Q: The target is a type II toxin-antitoxin system RelE/ParE family toxin from Bacillota.

Target sequence: MLFVIEYYTENGICPVFDFIKDQSPKEQAKILREIDLLEEFGLSLGLPHIKKIQGYEDLWELRIKHSSNNFRIFYFCYTGGRFVLLHGIRKTTGKTPSKDLKIADKRRIKYLERSD

Starting minibinder, our first template: MNYEEAKQFIKERSTDREYKAFMGDPMLPKVVKFYLRQFKKGNISLEELEESIQDLIDYVKEQSQ

A: All structures and binding outcomes here are computed predictions, not measurements.

Q: What happens in the first step, V31L in helix 3?

A: The calculation strongly disfavors it. Binder Val31 rests against target Leu37, and with leucine no reliable binding arrangement emerges. Leucine's different branching may fit poorly here.

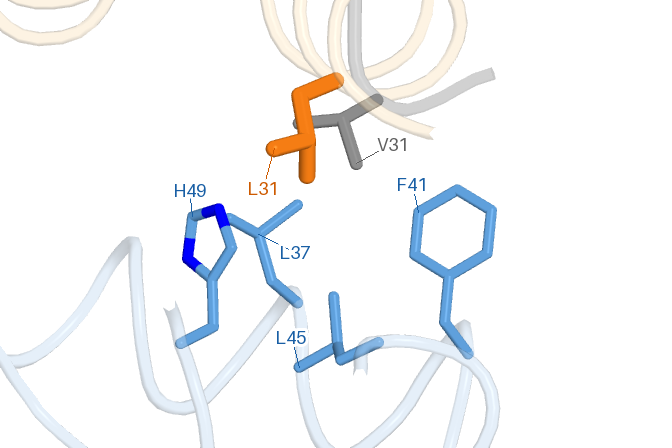
V31L near target Leu37, Phe41, Leu45 and His49, with the old side chain gray, the new one orange and target residues blue. Here and below, any dashes link polar atoms that lie close in one sampled model; the text goes by what most predictions agree on, which may be fewer bonds.

Q: And V31M at the same position?

A: It scores about level with the template, which stays. Methionine keeps target Leu37 and reaches Leu45 and His49, while binder Met27 loses its Leu45 contact. A flexible, unbranched chain seems to be accommodated, with gains and losses perhaps cancelling.

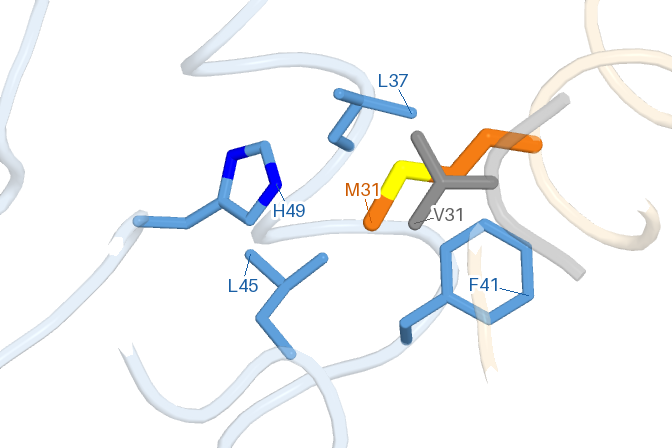
V31M beside target Leu37, Phe41, Leu45 and His49.

Q: How does M27W, in a binder loop, fare?

A: It is predicted to diminish binding sharply. Met27 lies against target Phe41 and Leu45, whereas the tryptophan variant cannot be placed with confidence. The rigid double ring may be too bulky for this patch.

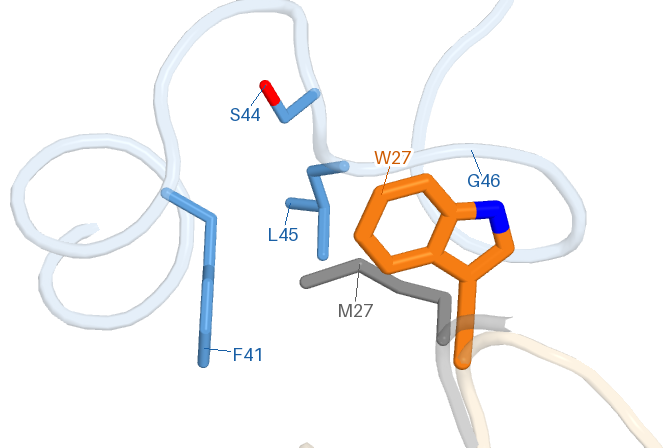
M27W with target Phe41, Ser44, Leu45 and Gly46.

Q: What about Y59I in helix 4?

A: That scores below the template. Binder Tyr59 leans on target Pro48, and isoleucine leaves the complex uncertain. Aromatic rings often stack well on proline, so the loss of a flat face is a plausible cause.

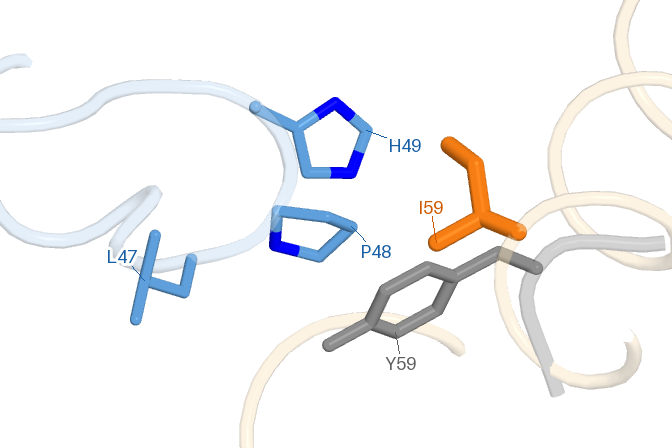
Y59I near target Leu47, Pro48 and His49.

Q: Farther along that helix, what does E62F do?

A: It is heavily disfavored. Binder Glu62 forms a salt bridge with target Lys65, which phenylalanine cannot do, and the variant has no dependable placement. The missing charge probably matters.

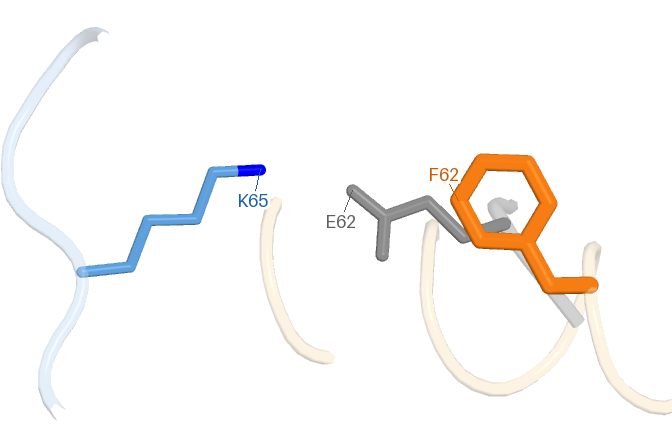
E62F alongside target Lys65.

Q: And S52D, also in helix 4?

A: This edit is predicted to boost binding greatly, and the variant becomes the template. Ser52 hydrogen-bonds to target Arg33, while aspartate forms salt bridges with both target Lys30 and Arg33. A negative charge appears well suited to these two positive neighbors.

Elsewhere, binder Val31 gains target His49 and binder Asp55 settles against target Lys65. Binder Phe34 loses target Phe41, and binder Glu48 lets go of Arg33.

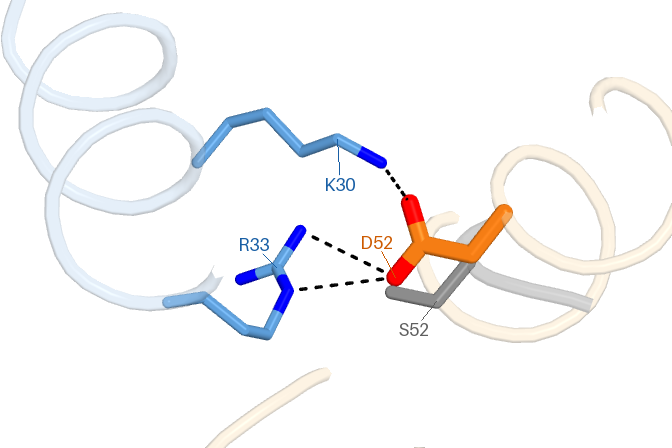
S52D with target Lys30 and Arg33.

Q: What comes of F34P in helix 3?

A: It falls far below the new template. Binder Phe34 covers target Asp36, Leu37 and Glu40. Proline meets Leu37 and Phe41 instead, and binder Tyr35 picks up Leu37. That probably cannot make up for losing the ring, and proline may also distort the helix.

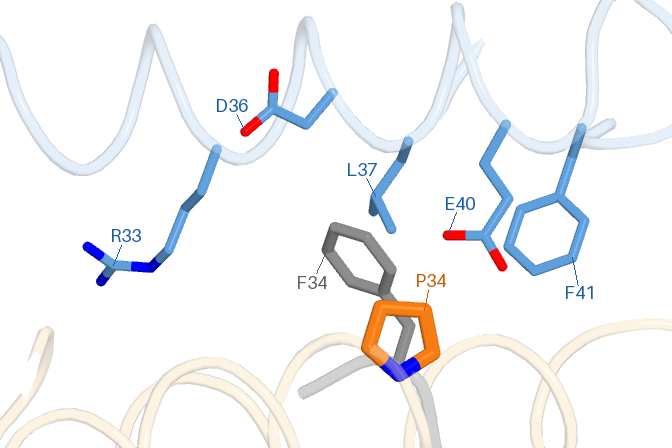
F34P among target Arg33, Asp36, Leu37, Glu40 and Phe41.

Q: Back in the loop, how does M27D compare?

A: Predicted binding diminishes steeply. In this template Met27 touches target Phe41, Ser44 and Leu45, and aspartate trades these for a hydrogen bond to the backbone of target Gly46. Binder Tyr59 also loses target Leu47. New contacts, including a salt bridge from binder Glu51 to target Lys26, apparently cannot offset placing a charge by a largely hydrophobic patch.

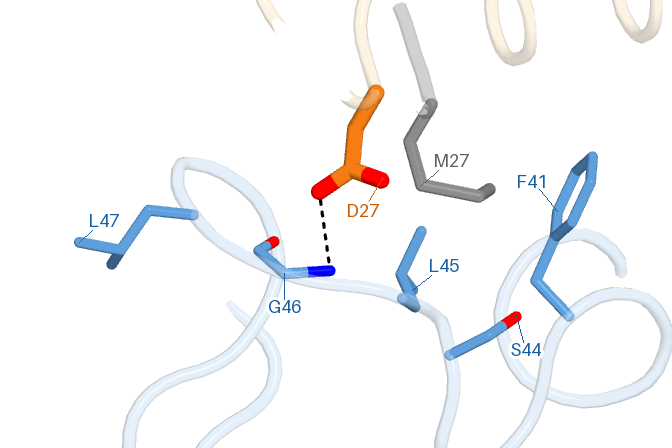
M27D near target Phe41, Ser44, Leu45, Gly46 and Leu47.

Q: What is the result of D55N in helix 4?

A: The calculation favors it, so it joins S52D in the template. Binder Asp55 lies against target Lys65 and forms a salt bridge with it. Asparagine stays against that lysine but hydrogen-bonds to its backbone, and binder Glu51 gains hydrogen bonds to the side chain and backbone of target Ser67. An amide can donate a hydrogen bond where a carboxylate cannot, which may suit this target strand.

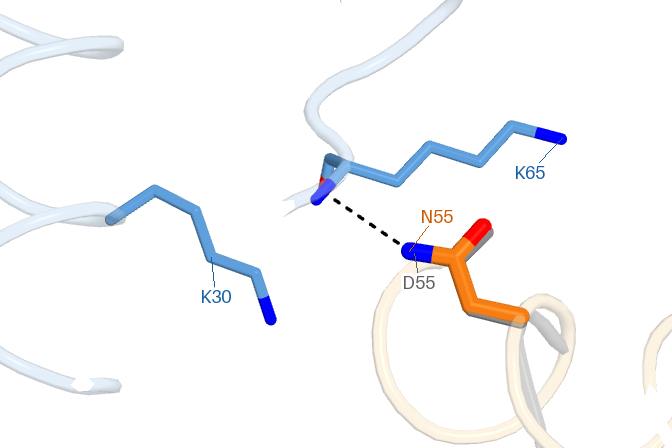
D55N beside target Lys30 and Lys65.

Q: And its neighbor, L56F?

A: That step is strongly disfavored. Binder Leu56 only grazes target Pro48 and His49, yet phenylalanine yields no trustworthy complex. Such light contacts do not explain the result, though crowding is possible.

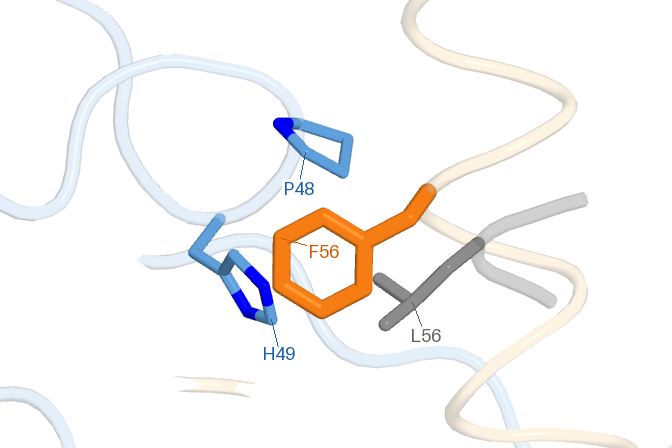
L56F with target Pro48 and His49.

Q: How does D52A do?

A: It scores far below the template. Alanine cannot make Asp52's salt bridges to target Lys30 and Arg33, and the binder's position becomes uncertain. This suggests that the charge pairing anchors helix 4.

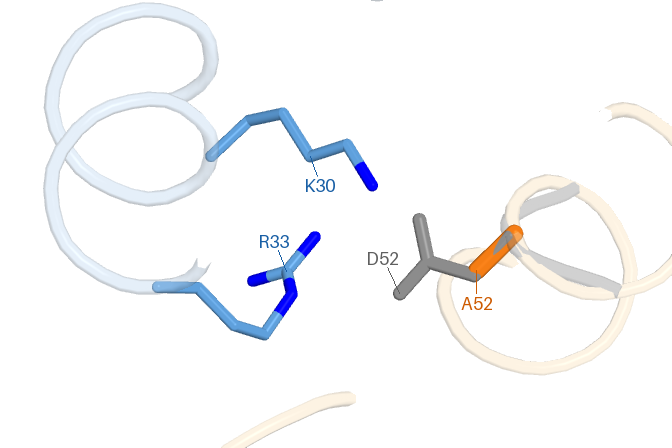
D52A, overlaid on the earlier design's pose, near target Lys30 and Arg33.

Q: What about I44A, in the loop before helix 4?

A: It is predicted to boost binding and is carried into the template. Both isoleucine and alanine touch target Arg33. With alanine, the backbone of binder Asn43 also hydrogen-bonds to that arginine, and binder Tyr35 gains a hydrogen bond to target His49. The smaller side chain may let the loop settle closer.

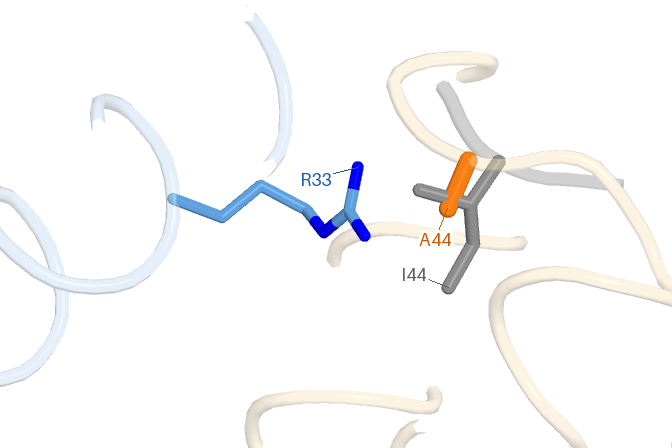
I44A next to target Arg33.

Q: What does K30L do in the binder's helix 3?

A: The calculation disfavors it by a wide margin. Binder Lys30 lies against target Phe41. With leucine the binder docks differently, and the new residue merely brushes target Ala29, Arg33 and Asp36. Lysine's long chain and charged tip may help set the orientation.

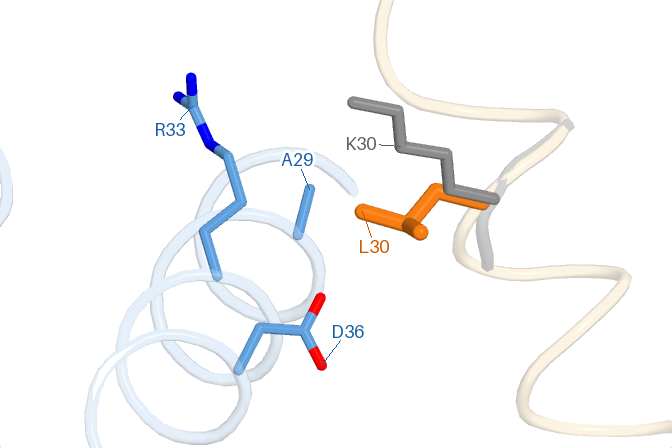
K30L, with the old binder overlaid on the new pose, near target Ala29, Arg33 and Asp36.

Q: And E51D in helix 4?

A: Predicted binding is essentially unchanged, and the template keeps Glu51. The shorter aspartate gives up the hydrogen bonds to target Ser67 and finds no lasting partner, so those bonds seem to contribute little.

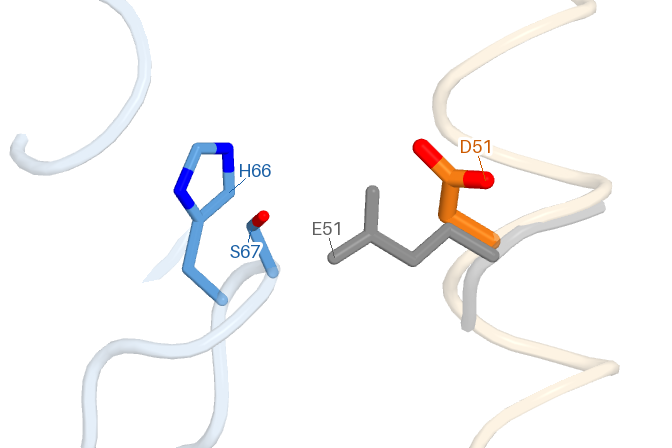
E51D with target His66 and Ser67.

Q: How does Y59F compare?

A: It scores on a par with the template, so tyrosine stays. Either ring sits against target Leu47 and Pro48. Together with Y59I, this suggests that the ring matters and the hydroxyl is dispensable.

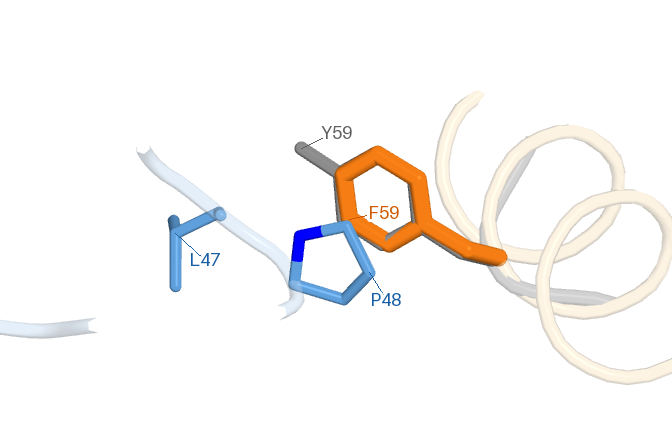
Y59F beside target Leu47 and Pro48.

Q: What does M27D do on the present template?

A: It is again strongly disfavored. Methionine's contacts with target Phe41, Ser44 and Leu45 shrink to a glancing touch on Ser44. The edits made since do not appear to relieve the need for hydrophobic contact here.

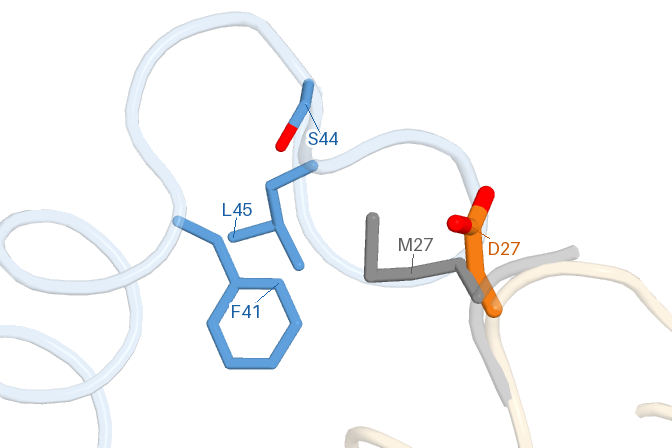
M27D near target Phe41, Ser44 and Leu45.

Q: What about N55Q?

A: The calculation has no real preference, and Asn55 remains. Glutamine still rests on target Lys65 and bonds to its backbone. It adds a hydrogen bond to target Lys30, while binder Glu51 loses its bonds to target Ser67. Either amide seems to serve.

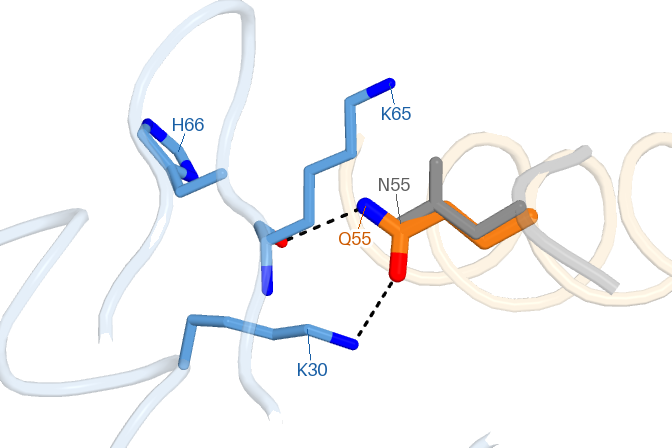
N55Q with target Lys30, Lys65 and His66.

Q: And D52S?

A: Restoring serine is predicted to diminish binding greatly. The salt bridges to target Lys30 and Arg33 give way to a hydrogen bond with that lysine. As with alanine, the likely cost is the lost negative charge.

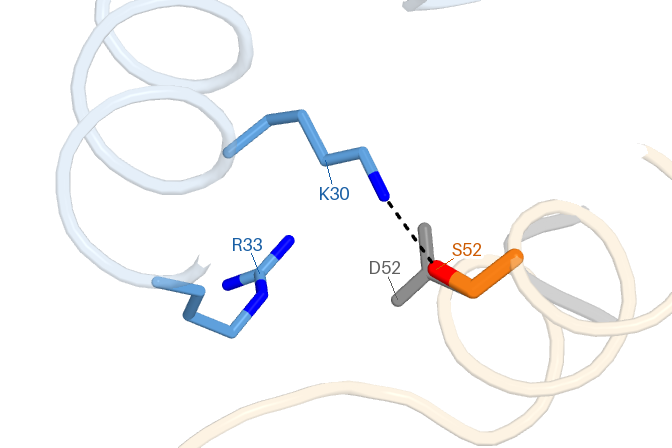
D52S beside target Lys30 and Arg33.

Q: Which design ranks highest overall?

A: The template carrying I44A/S52D/D55N, which scores far above the start and has a confidently predicted interface.

Its sequence: MNYEEAKQFIKERSTDREYKAFMGDPMLPKVVKFYLRQFKKGNASLEELEEDIQNLIDYVKEQSQ

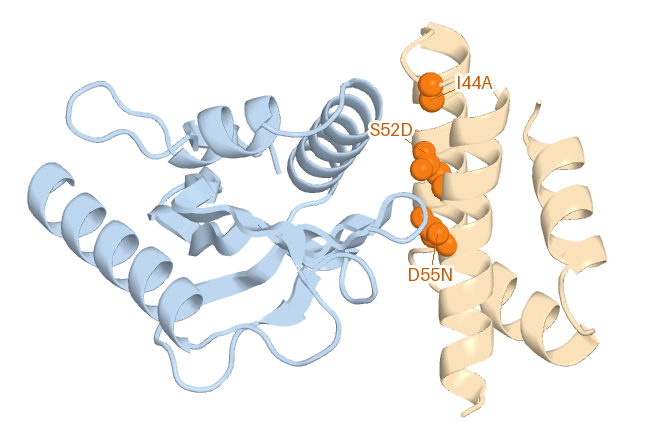
The final complex, with the target pale blue, the binder pale orange and the side chains changed by I44A/S52D/D55N as orange spheres.

Q: What does this target want from a binder?

A: The predictions favor charge pairing beside a closely fitted hydrophobic surface. Binder position 52 does best with aspartate, facing target Lys30 and Arg33. Position 55 prefers an amide that reaches the backbone of target Lys65, and position 44 favors small alanine over isoleucine beside Arg33.

On the hydrophobic side, binder Met27, Lys30, Val31 and Phe34 cover the patch around target Leu37, Phe41 and Leu45, with methionine also tolerated at 31. Binder position 59 favors an aromatic ring against target Leu47 and Pro48. Binder Tyr35 and Arg37 add polar links to target Glu34 and Glu40 respectively, though no edit tests them.

The predictions argue against alanine or serine at binder position 52, aspartate or tryptophan at 27, leucine at 30 or 31, proline at 34, isoleucine at 59, and phenylalanine at 56 or 62. They favor matching shape and charge over simply adding hydrophobic bulk.